# Mutating a minibinder against a TetR family regulator

The target is a transcriptional regulator of the TetR family.

Target sequence: MTVAPPRPTERRTQAERSESMRQKLIEATLDCLVTDGYVGLTIGKVTERAGVSRGAPLHHFSSKSGLMEAAAREVVRRVSAKLVLAYEHSKDAPDPLEAFGLELWKTVFSAQEGILLGELTYASRREPEIHAIVQRLWTRIYITARRSAARYLGDVHPDLPPERVMFLSQWLMRGMAQDLHLGAPPELFEAYLKMWRRSLGGRSDVSSNSPEPGKFP

Starting binder sequence: MTPLEEYKEFLEKNEPLLSFGSSGAKFYLDLAIRKFRDVIKKVSDDDLDELLETFQDAIDDAFDKINK

Computed backbone of the complex, before any changes:
């Protein structure tokens, strides 16, 4: 008999095994970026962490550039999904802009993705092939982020276009994320985000000294 | 059918909502965002760019109909 008896819950097709290996290689690449940085990442470390055998076909994962492109695409996928979720979670909050920013801080910039964005962006300064990959990464993220920001920021401040507020906010969060490993208490970073939010004005649930009393209680 | 094809078919099915003014366009936009959330998790690397562009086009179509 040339075929073993099937055990459907434990068997996979060749296509499913290849996809599982690809996912393991991507996950290991992200882990190595977090732990070793771009400079310290090697194909050998990635394949060892992924548990991939020496004889396995690696194809477009046999170069550092190929691994970085796959990693960047996965970061785009994760960040894009989290941006949409943050929008859905915050749209009905008393202060949707504040809630949106705090959730992005908690789930993206202060999480694994924040480290990954930092490592990839820093590597792009000196590596031409990484530069192109990271440009595409940020372009893809900004398309999604800009649409989400436009929904929340349209009438917050007449002199601060939503796109500029988005860029300033994400640069603030990326800057704060660089210092997470230095041991500052988490509540400090959230306090700065709330301070930043107050500086933008336009909170709908807080009375102000605005000359328009009919729009603010 | 691929996750990208699933998304395109979903948008096509709901495209008539854009004919019902700003309210229809807002409803279409909400549907497009919710489906994107599900599809982005499943889409292949090869289809990722086209998915993002398809999503962008859907958002632009909705905003063209929303009277702002």

All structures here are models, and the effects on binding are computed from them, with no experimental test.

## Binder helix 3 and the preceding loop

Q: Trial 1 makes the binder mutation Leu52→Ile, in helix 3. How does it compare with the starting design?

A: It ranks about the same, so the start remains the current lead. Leu52 packs against target Arg140, whereas Ile52 only grazes target Val76, Ser80 and Thr144. The site seems to tolerate a differently branched hydrophobic side chain of equal size.

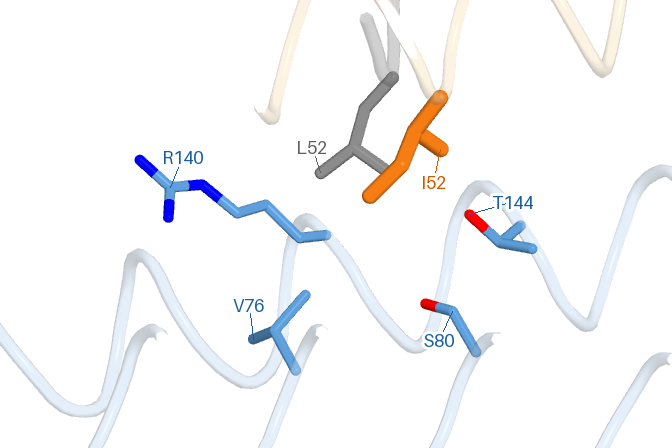
Leu52→Ile, with the old side chain gray, the new one orange, and target Val76, Ser80, Arg140 and Thr144 blue. The close-ups each come from a single predicted structure, whose polar contacts are dashed; only those that persist from model to model count as bonds in the text.

Q: What follows from Asp49→Ser + Phe63→Ile, both in helix 3, in trial 2?

A: Predicted binding is weaker. In the current lead, Asp49 forms a salt bridge with target Arg140, and Phe63 rests on target Arg151. The variant cannot be placed reliably, so its contacts are unknown. Losing the charge, the ring or both could be responsible.

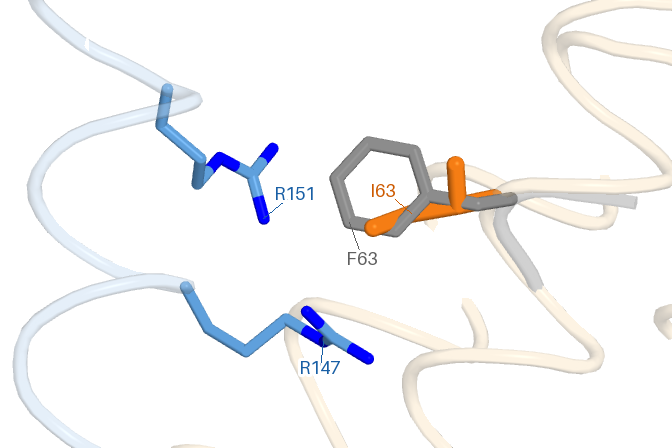
Phe63→Ile beside target Arg147 and Arg151, with the variant laid onto the earlier design's pose.

Q: Trial 3 tries Leu52→Trp. How does it fare?

A: It scores below the current lead. Leucine lies against target Arg140, but the tryptophan variant has no dependable binding pose. Since isoleucine is tolerated, the much larger indole may simply not fit.

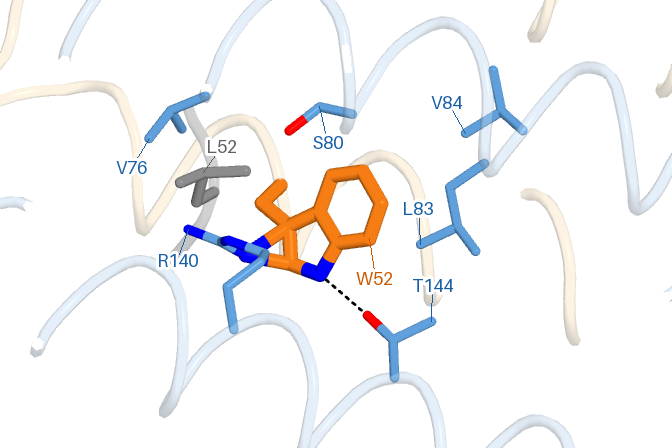
Leu52→Trp among target Val76, Ser80, Leu83, Val84, Arg140 and Thr144.

Q: What about Val43→Gln + Leu52→Trp in trial 4?

A: The pair ranks worse, and its position on the target is uncertain. In the binder's loop, Val43 has a backbone hydrogen bond with target Arg77. Trp52 is unfavorable by itself, so this trial says little about Gln43.

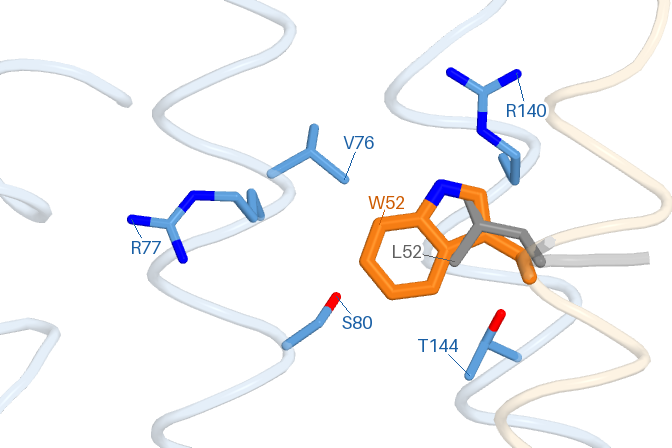
Leu52→Trp with target Val76, Arg77, Ser80, Arg140 and Thr144.

## The loop and its flanking helices

Q: Trial 5 changes helix 2 with Asp30→Ser + Lys42→Gln. What is the effect?

A: Predicted binding is essentially unchanged, and neither mutation is kept. Position 30 has no steady target contact with either side chain, and Gln42 loses only lysine's glancing touch on target Arg77. Elsewhere, binder Gln56 gains a hydrogen bond to target Thr144, with no evident net benefit.

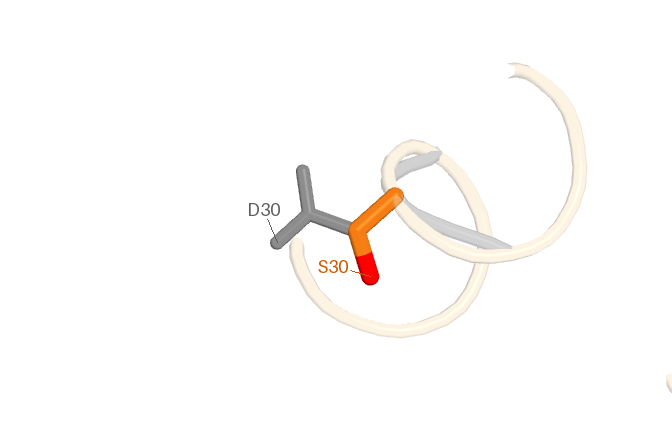
Asp30→Ser, with the old binder laid onto the new pose and no target residue close enough to draw.

Q: Where does trial 6, Lys42→Glu + Asp45→Pro, rank?

A: It falls below the current lead. Asp45, early in helix 3, makes salt bridges to target Arg22 and Arg77 and leans on target Arg73. Proline cannot supply that charge and also constrains the backbone. This is a plausible cause, but the variant's pose is unresolved and Glu42 may contribute.

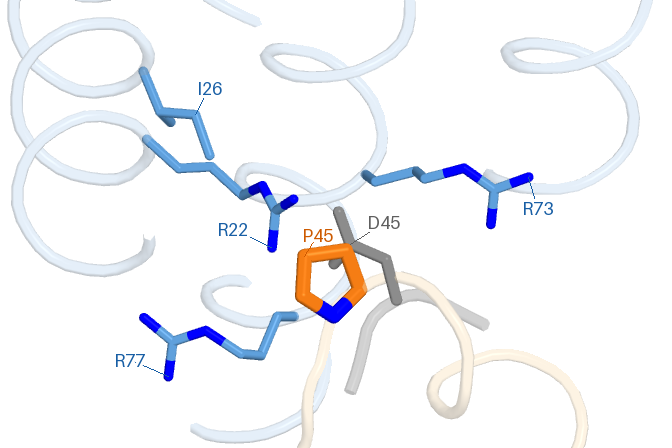
Asp45→Pro near target Arg22, Ile26, Arg73 and Arg77.

Q: Trial 7 introduces Gln56→Tyr in helix 3. What does the ring do?

A: The ranking hardly moves, and the start is still the current lead. Gln56 packs against target Ile143 and Arg147, while Tyr56 meets target Thr144 and Arg147 and has a backbone hydrogen bond with the latter. Binder Asp45 gains a backbone hydrogen bond with target Arg73, but binder Phe36 leaves target Ser80. These exchanges may cancel.

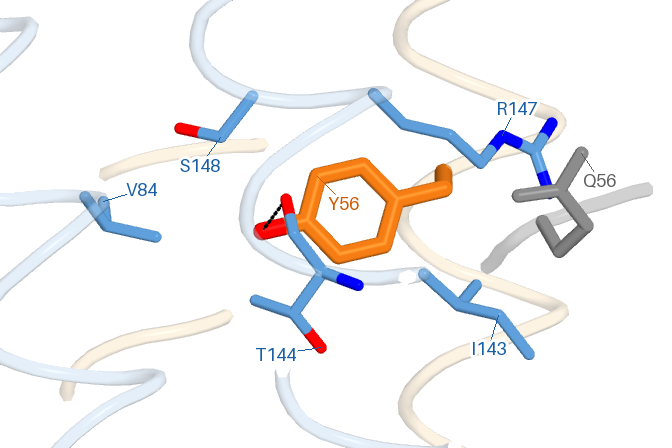
Gln56→Tyr with target Val84, Ile143, Thr144, Arg147 and Ser148.

Q: How does the loop mutation Val43→Asp perform in trial 8?

A: Predicted binding is stronger, and this variant becomes the current lead. A salt bridge to target Arg77 replaces the backbone hydrogen bond, suggesting that an acid suits this arginine-rich patch. Binder Asp45 also gains a backbone hydrogen bond with target Arg73, and binder Leu48 now contacts target Arg77.

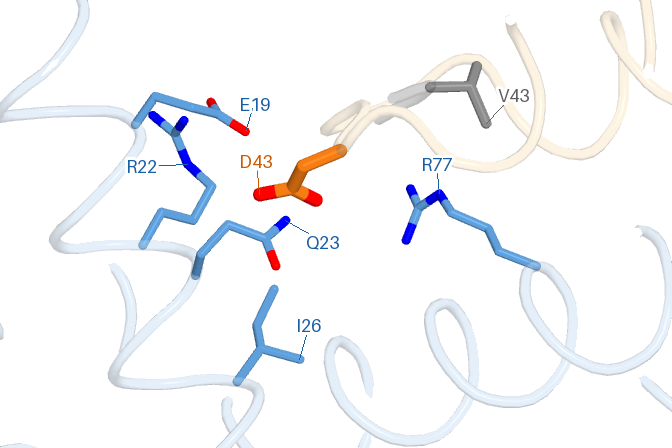
Val43→Asp near target Glu19, Arg22, Gln23, Ile26 and Arg77, with the old binder laid onto the new pose.

Q: Trial 9 applies Asp43→Val + Gln56→Leu to that design. What results?

A: It ranks better and takes over as the current lead. Val43 trades the salt bridge for its original backbone hydrogen bond with target Arg77. Leu56 packs against target Thr144 and Arg147, where glutamine in the preceding lead reaches only the arginine.

With position 43 restored, Leu56 is the sole difference from the start, so it earns the credit for the gain over that design. It may fit this surface more snugly. Contact with target Thr144 cannot be the whole reason, since Tyr56 has it too.

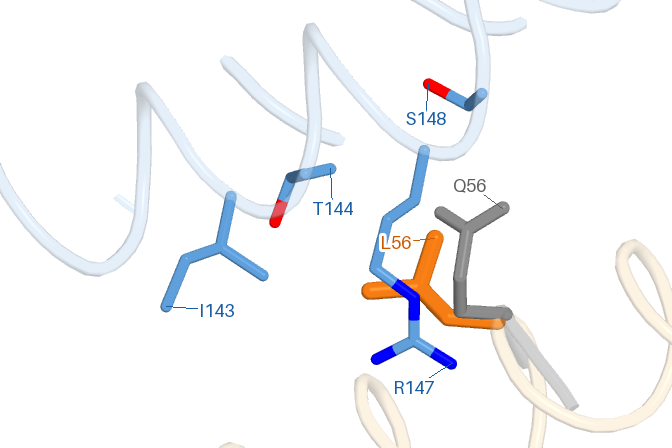
Gln56→Leu facing target Ile143, Thr144, Arg147 and Ser148.

## The target surface from Arg140 to Tyr152

Q: What happens with Leu52→Val + Phe63→Gln in trial 10?

A: The design ranks far worse and has no trustworthy pose. In the current lead, Leu52 contacts target Arg140, and Phe63 lies against target Arg151 and Tyr152. Shortening one and making the other polar probably removes useful nonpolar packing, though their shares cannot be separated.

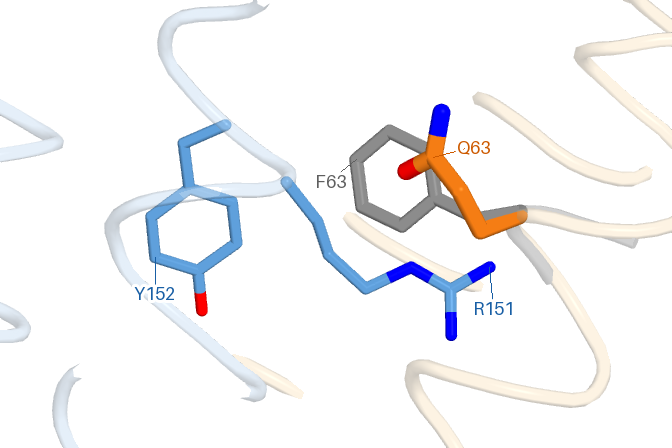
Phe63→Gln beside target Arg151 and Tyr152, with the variant laid onto the earlier design's pose.

Q: Trial 11 makes Asp49→Lys. How does the prediction respond?

A: Predicted binding is far weaker. Asp49 pairs with target Arg140, and lysine would put a positive charge opposite that arginine. No reliable complex emerges, but exchanging attraction for repulsion is a likely explanation.

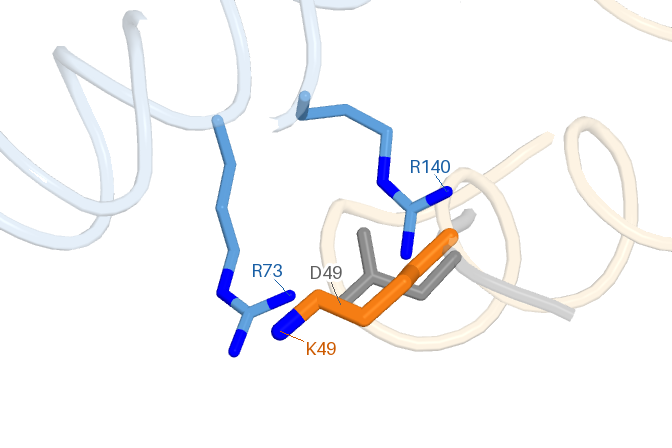
Asp49→Lys near target Arg73 and Arg140, with the variant laid onto the earlier design's pose.

## Around the target helix bearing Arg77 and Val84

Q: Trial 12 combines Lys41→Phe + Ile59→Val, in helices 2 and 3 respectively. How does the pair do?

A: It scores above the current lead, and both mutations are carried forward. Lys41 only brushes target Arg77, whereas Phe41 packs across target Arg77, Arg78 and Ala81. Ile59 contacts target Tyr152, while the smaller Val59 just skims target Arg147.

Other contacts shift too: binder Asp45 gains a salt bridge to target Arg73, and binder Glu53 loses one to target Arg140. Replacing a positive charge with a ring that can lie along arginines looks the likelier benefit, but neither mutation is tested alone.

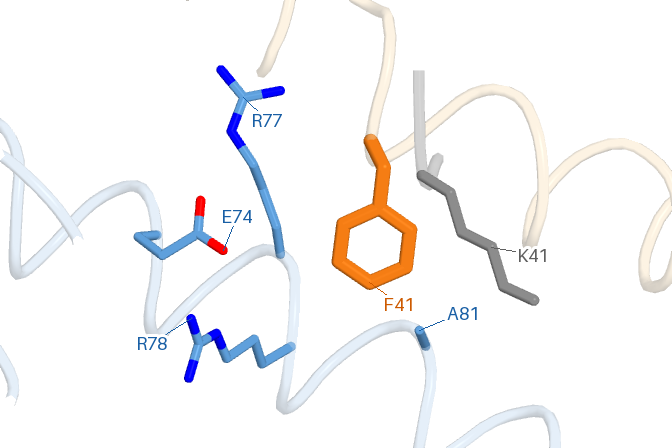
Lys41→Phe with target Glu74, Arg77, Arg78 and Ala81.

Q: What is the outcome of Val43→Ser + Leu52→Asp in trial 13?

A: The mutations are expected to reduce affinity greatly, and the binding pose becomes uncertain. Serine could in principle keep Val43's backbone hydrogen bond with target Arg77, which points suspicion toward Asp52 without proving it. Although Leu52 touches target Arg140, a carboxylate in its place might lose water without finding a good charge partner.

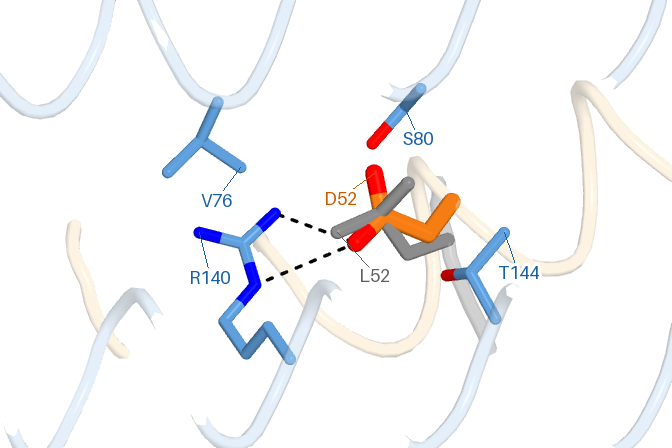
Leu52→Asp among target Val76, Ser80, Arg140 and Thr144.

Q: Trial 14 makes Ile33→Met in helix 2. Where does it land?

A: It ranks better, so Met33 joins the current lead. Ile33 contacts target Val84, Tyr87 and Glu88, and methionine keeps only the first two. Binder Leu48 also loses its packing against target Arg77. The contacts do not explain the gain, though a flexible, unbranched chain might settle more comfortably here.

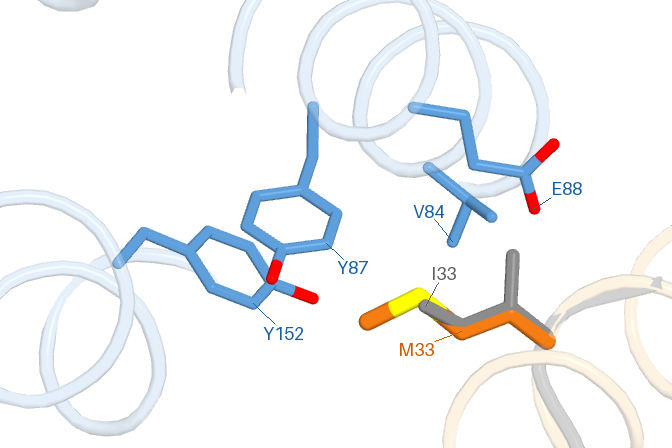
Ile33→Met near target Val84, Tyr87, Glu88 and Tyr152.

## Binder helix 3 and the arginines it faces

Q: How does Asp57→Glu compare in trial 15?

A: It scores level with the current lead and is not adopted. Asp57 makes a salt bridge to target Arg147, which the longer Glu57 scarcely touches. That bridge appears dispensable, perhaps because other binder residues also engage this arginine.

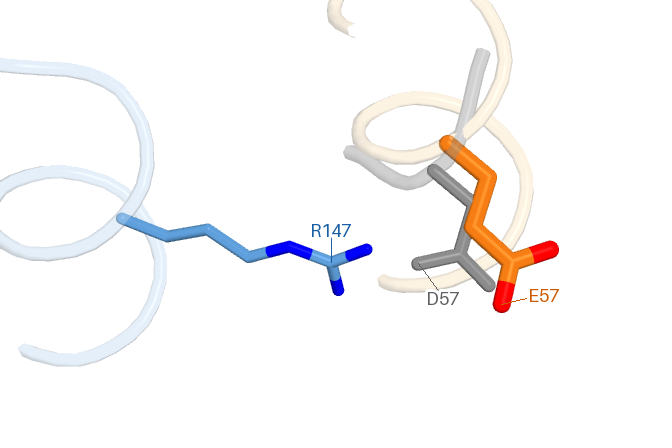
Asp57→Glu beside target Arg147.

Q: And Asp64→Tyr in trial 16?

A: Predicted binding is about the same, so Asp64 stays. Its salt bridge to target Arg151 disappears, and tyrosine finds no lasting contact. Near the binder's end, this ion pair may be exposed to water and worth little.

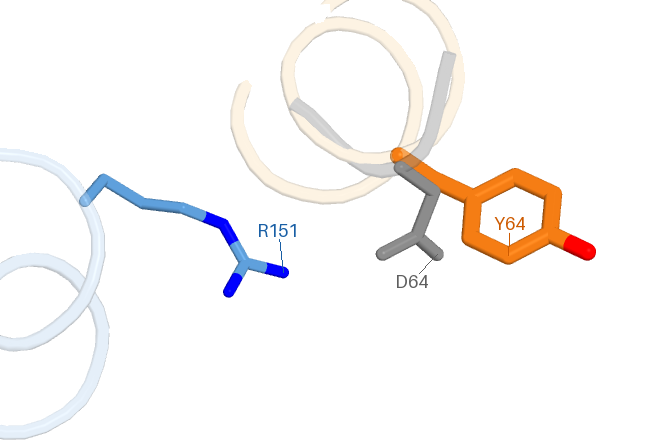
Asp64→Tyr beside target Arg151.

Q: Trial 17 tries Leu56→Asn. What does the model predict?

A: There is no appreciable change in rank, and Leu56 is retained. Both side chains pack against target Ile143, Thr144 and Arg147. Asparagine gives up a backbone hydrogen bond with target Arg147 and gains a hydrogen bond to target Thr144. Leucine and asparagine have similar shapes, so fit probably matters more here than hydrophobicity.

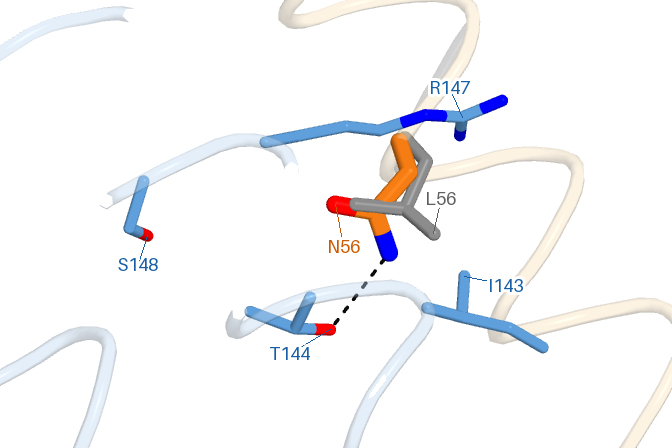
Leu56→Asn facing target Ile143, Thr144, Arg147 and Ser148.

Q: What comes of Asp49→Thr + Leu56→Gln in trial 18?

A: The variant scores below the current lead. Thr49 keeps only a faint contact with target Arg140 in place of the salt bridge, and Gln56 packs against target Ile143 alone. Binder Glu53 picks up a bridge to target Arg140, but binder Asp57 loses its bridge to target Arg147, and binder Asp60 and Asp64 lose theirs to target Arg151. Earlier trials make both mutations plausible contributors.

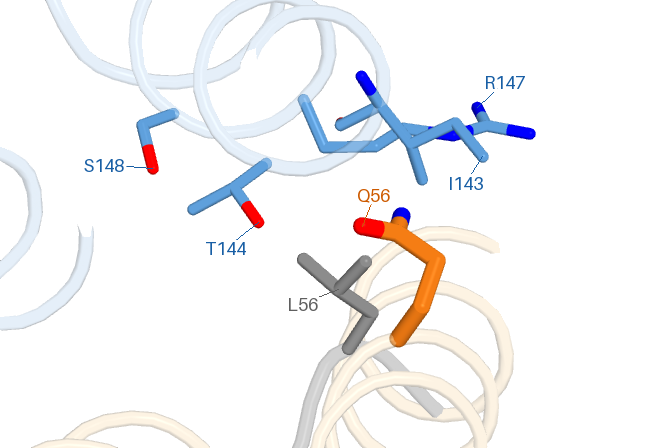
Leu56→Gln with target Ile143, Thr144, Arg147 and Ser148.

## The whole interface

The best design comes from trial 14 and carries Ile33→Met + Lys41→Phe + Gln56→Leu + Ile59→Val. It ranks far better than the start, and its interface is modeled with confidence.

Final binder sequence: MTPLEEYKEFLEKNEPLLSFGSSGAKFYLDLAMRKFRDVIFKVSDDDLDELLETFLDAVDDAFDKINK

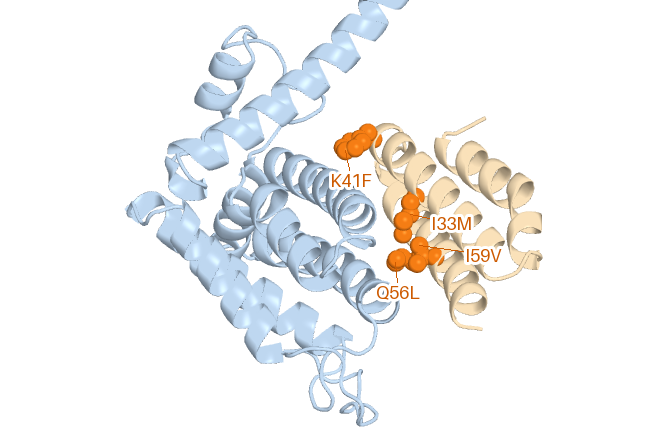
The final complex, with the target pale blue, the binder pale orange and the side chains that differ from the start as orange spheres.

The predictions favor a binder that meets this target's arginines with both negative charge and nonpolar packing. Binder Asp45 pairs with target Arg22, Arg73 and Arg77, binder Asp49 with target Arg140, and binder Asp60 with target Arg147 and Arg151. The case for an acid is clearest at position 49, while the bridges from positions 57 and 64 can each be spared. In the loop, aspartate at position 43 helps the starting design but is untested alongside Leu56.

On helix 2, the favored design lays hydrophobic Met33, Phe36, Ile40 and Phe41 along the target stretch from Arg77 to Tyr87, and binder Arg37 pairs with target Glu88. On helix 3, the models prefer leucine or isoleucine at position 52 and a compact leucine or asparagine at 56. The ring at 63 also seems worth keeping, although it is only ever changed alongside another residue.

The predictions argue directly against lysine at binder position 49 and tryptophan at 52. With less certainty, because the evidence comes from paired mutations, they also discourage proline at 45, a neutral residue at 49, and valine or aspartate at 52.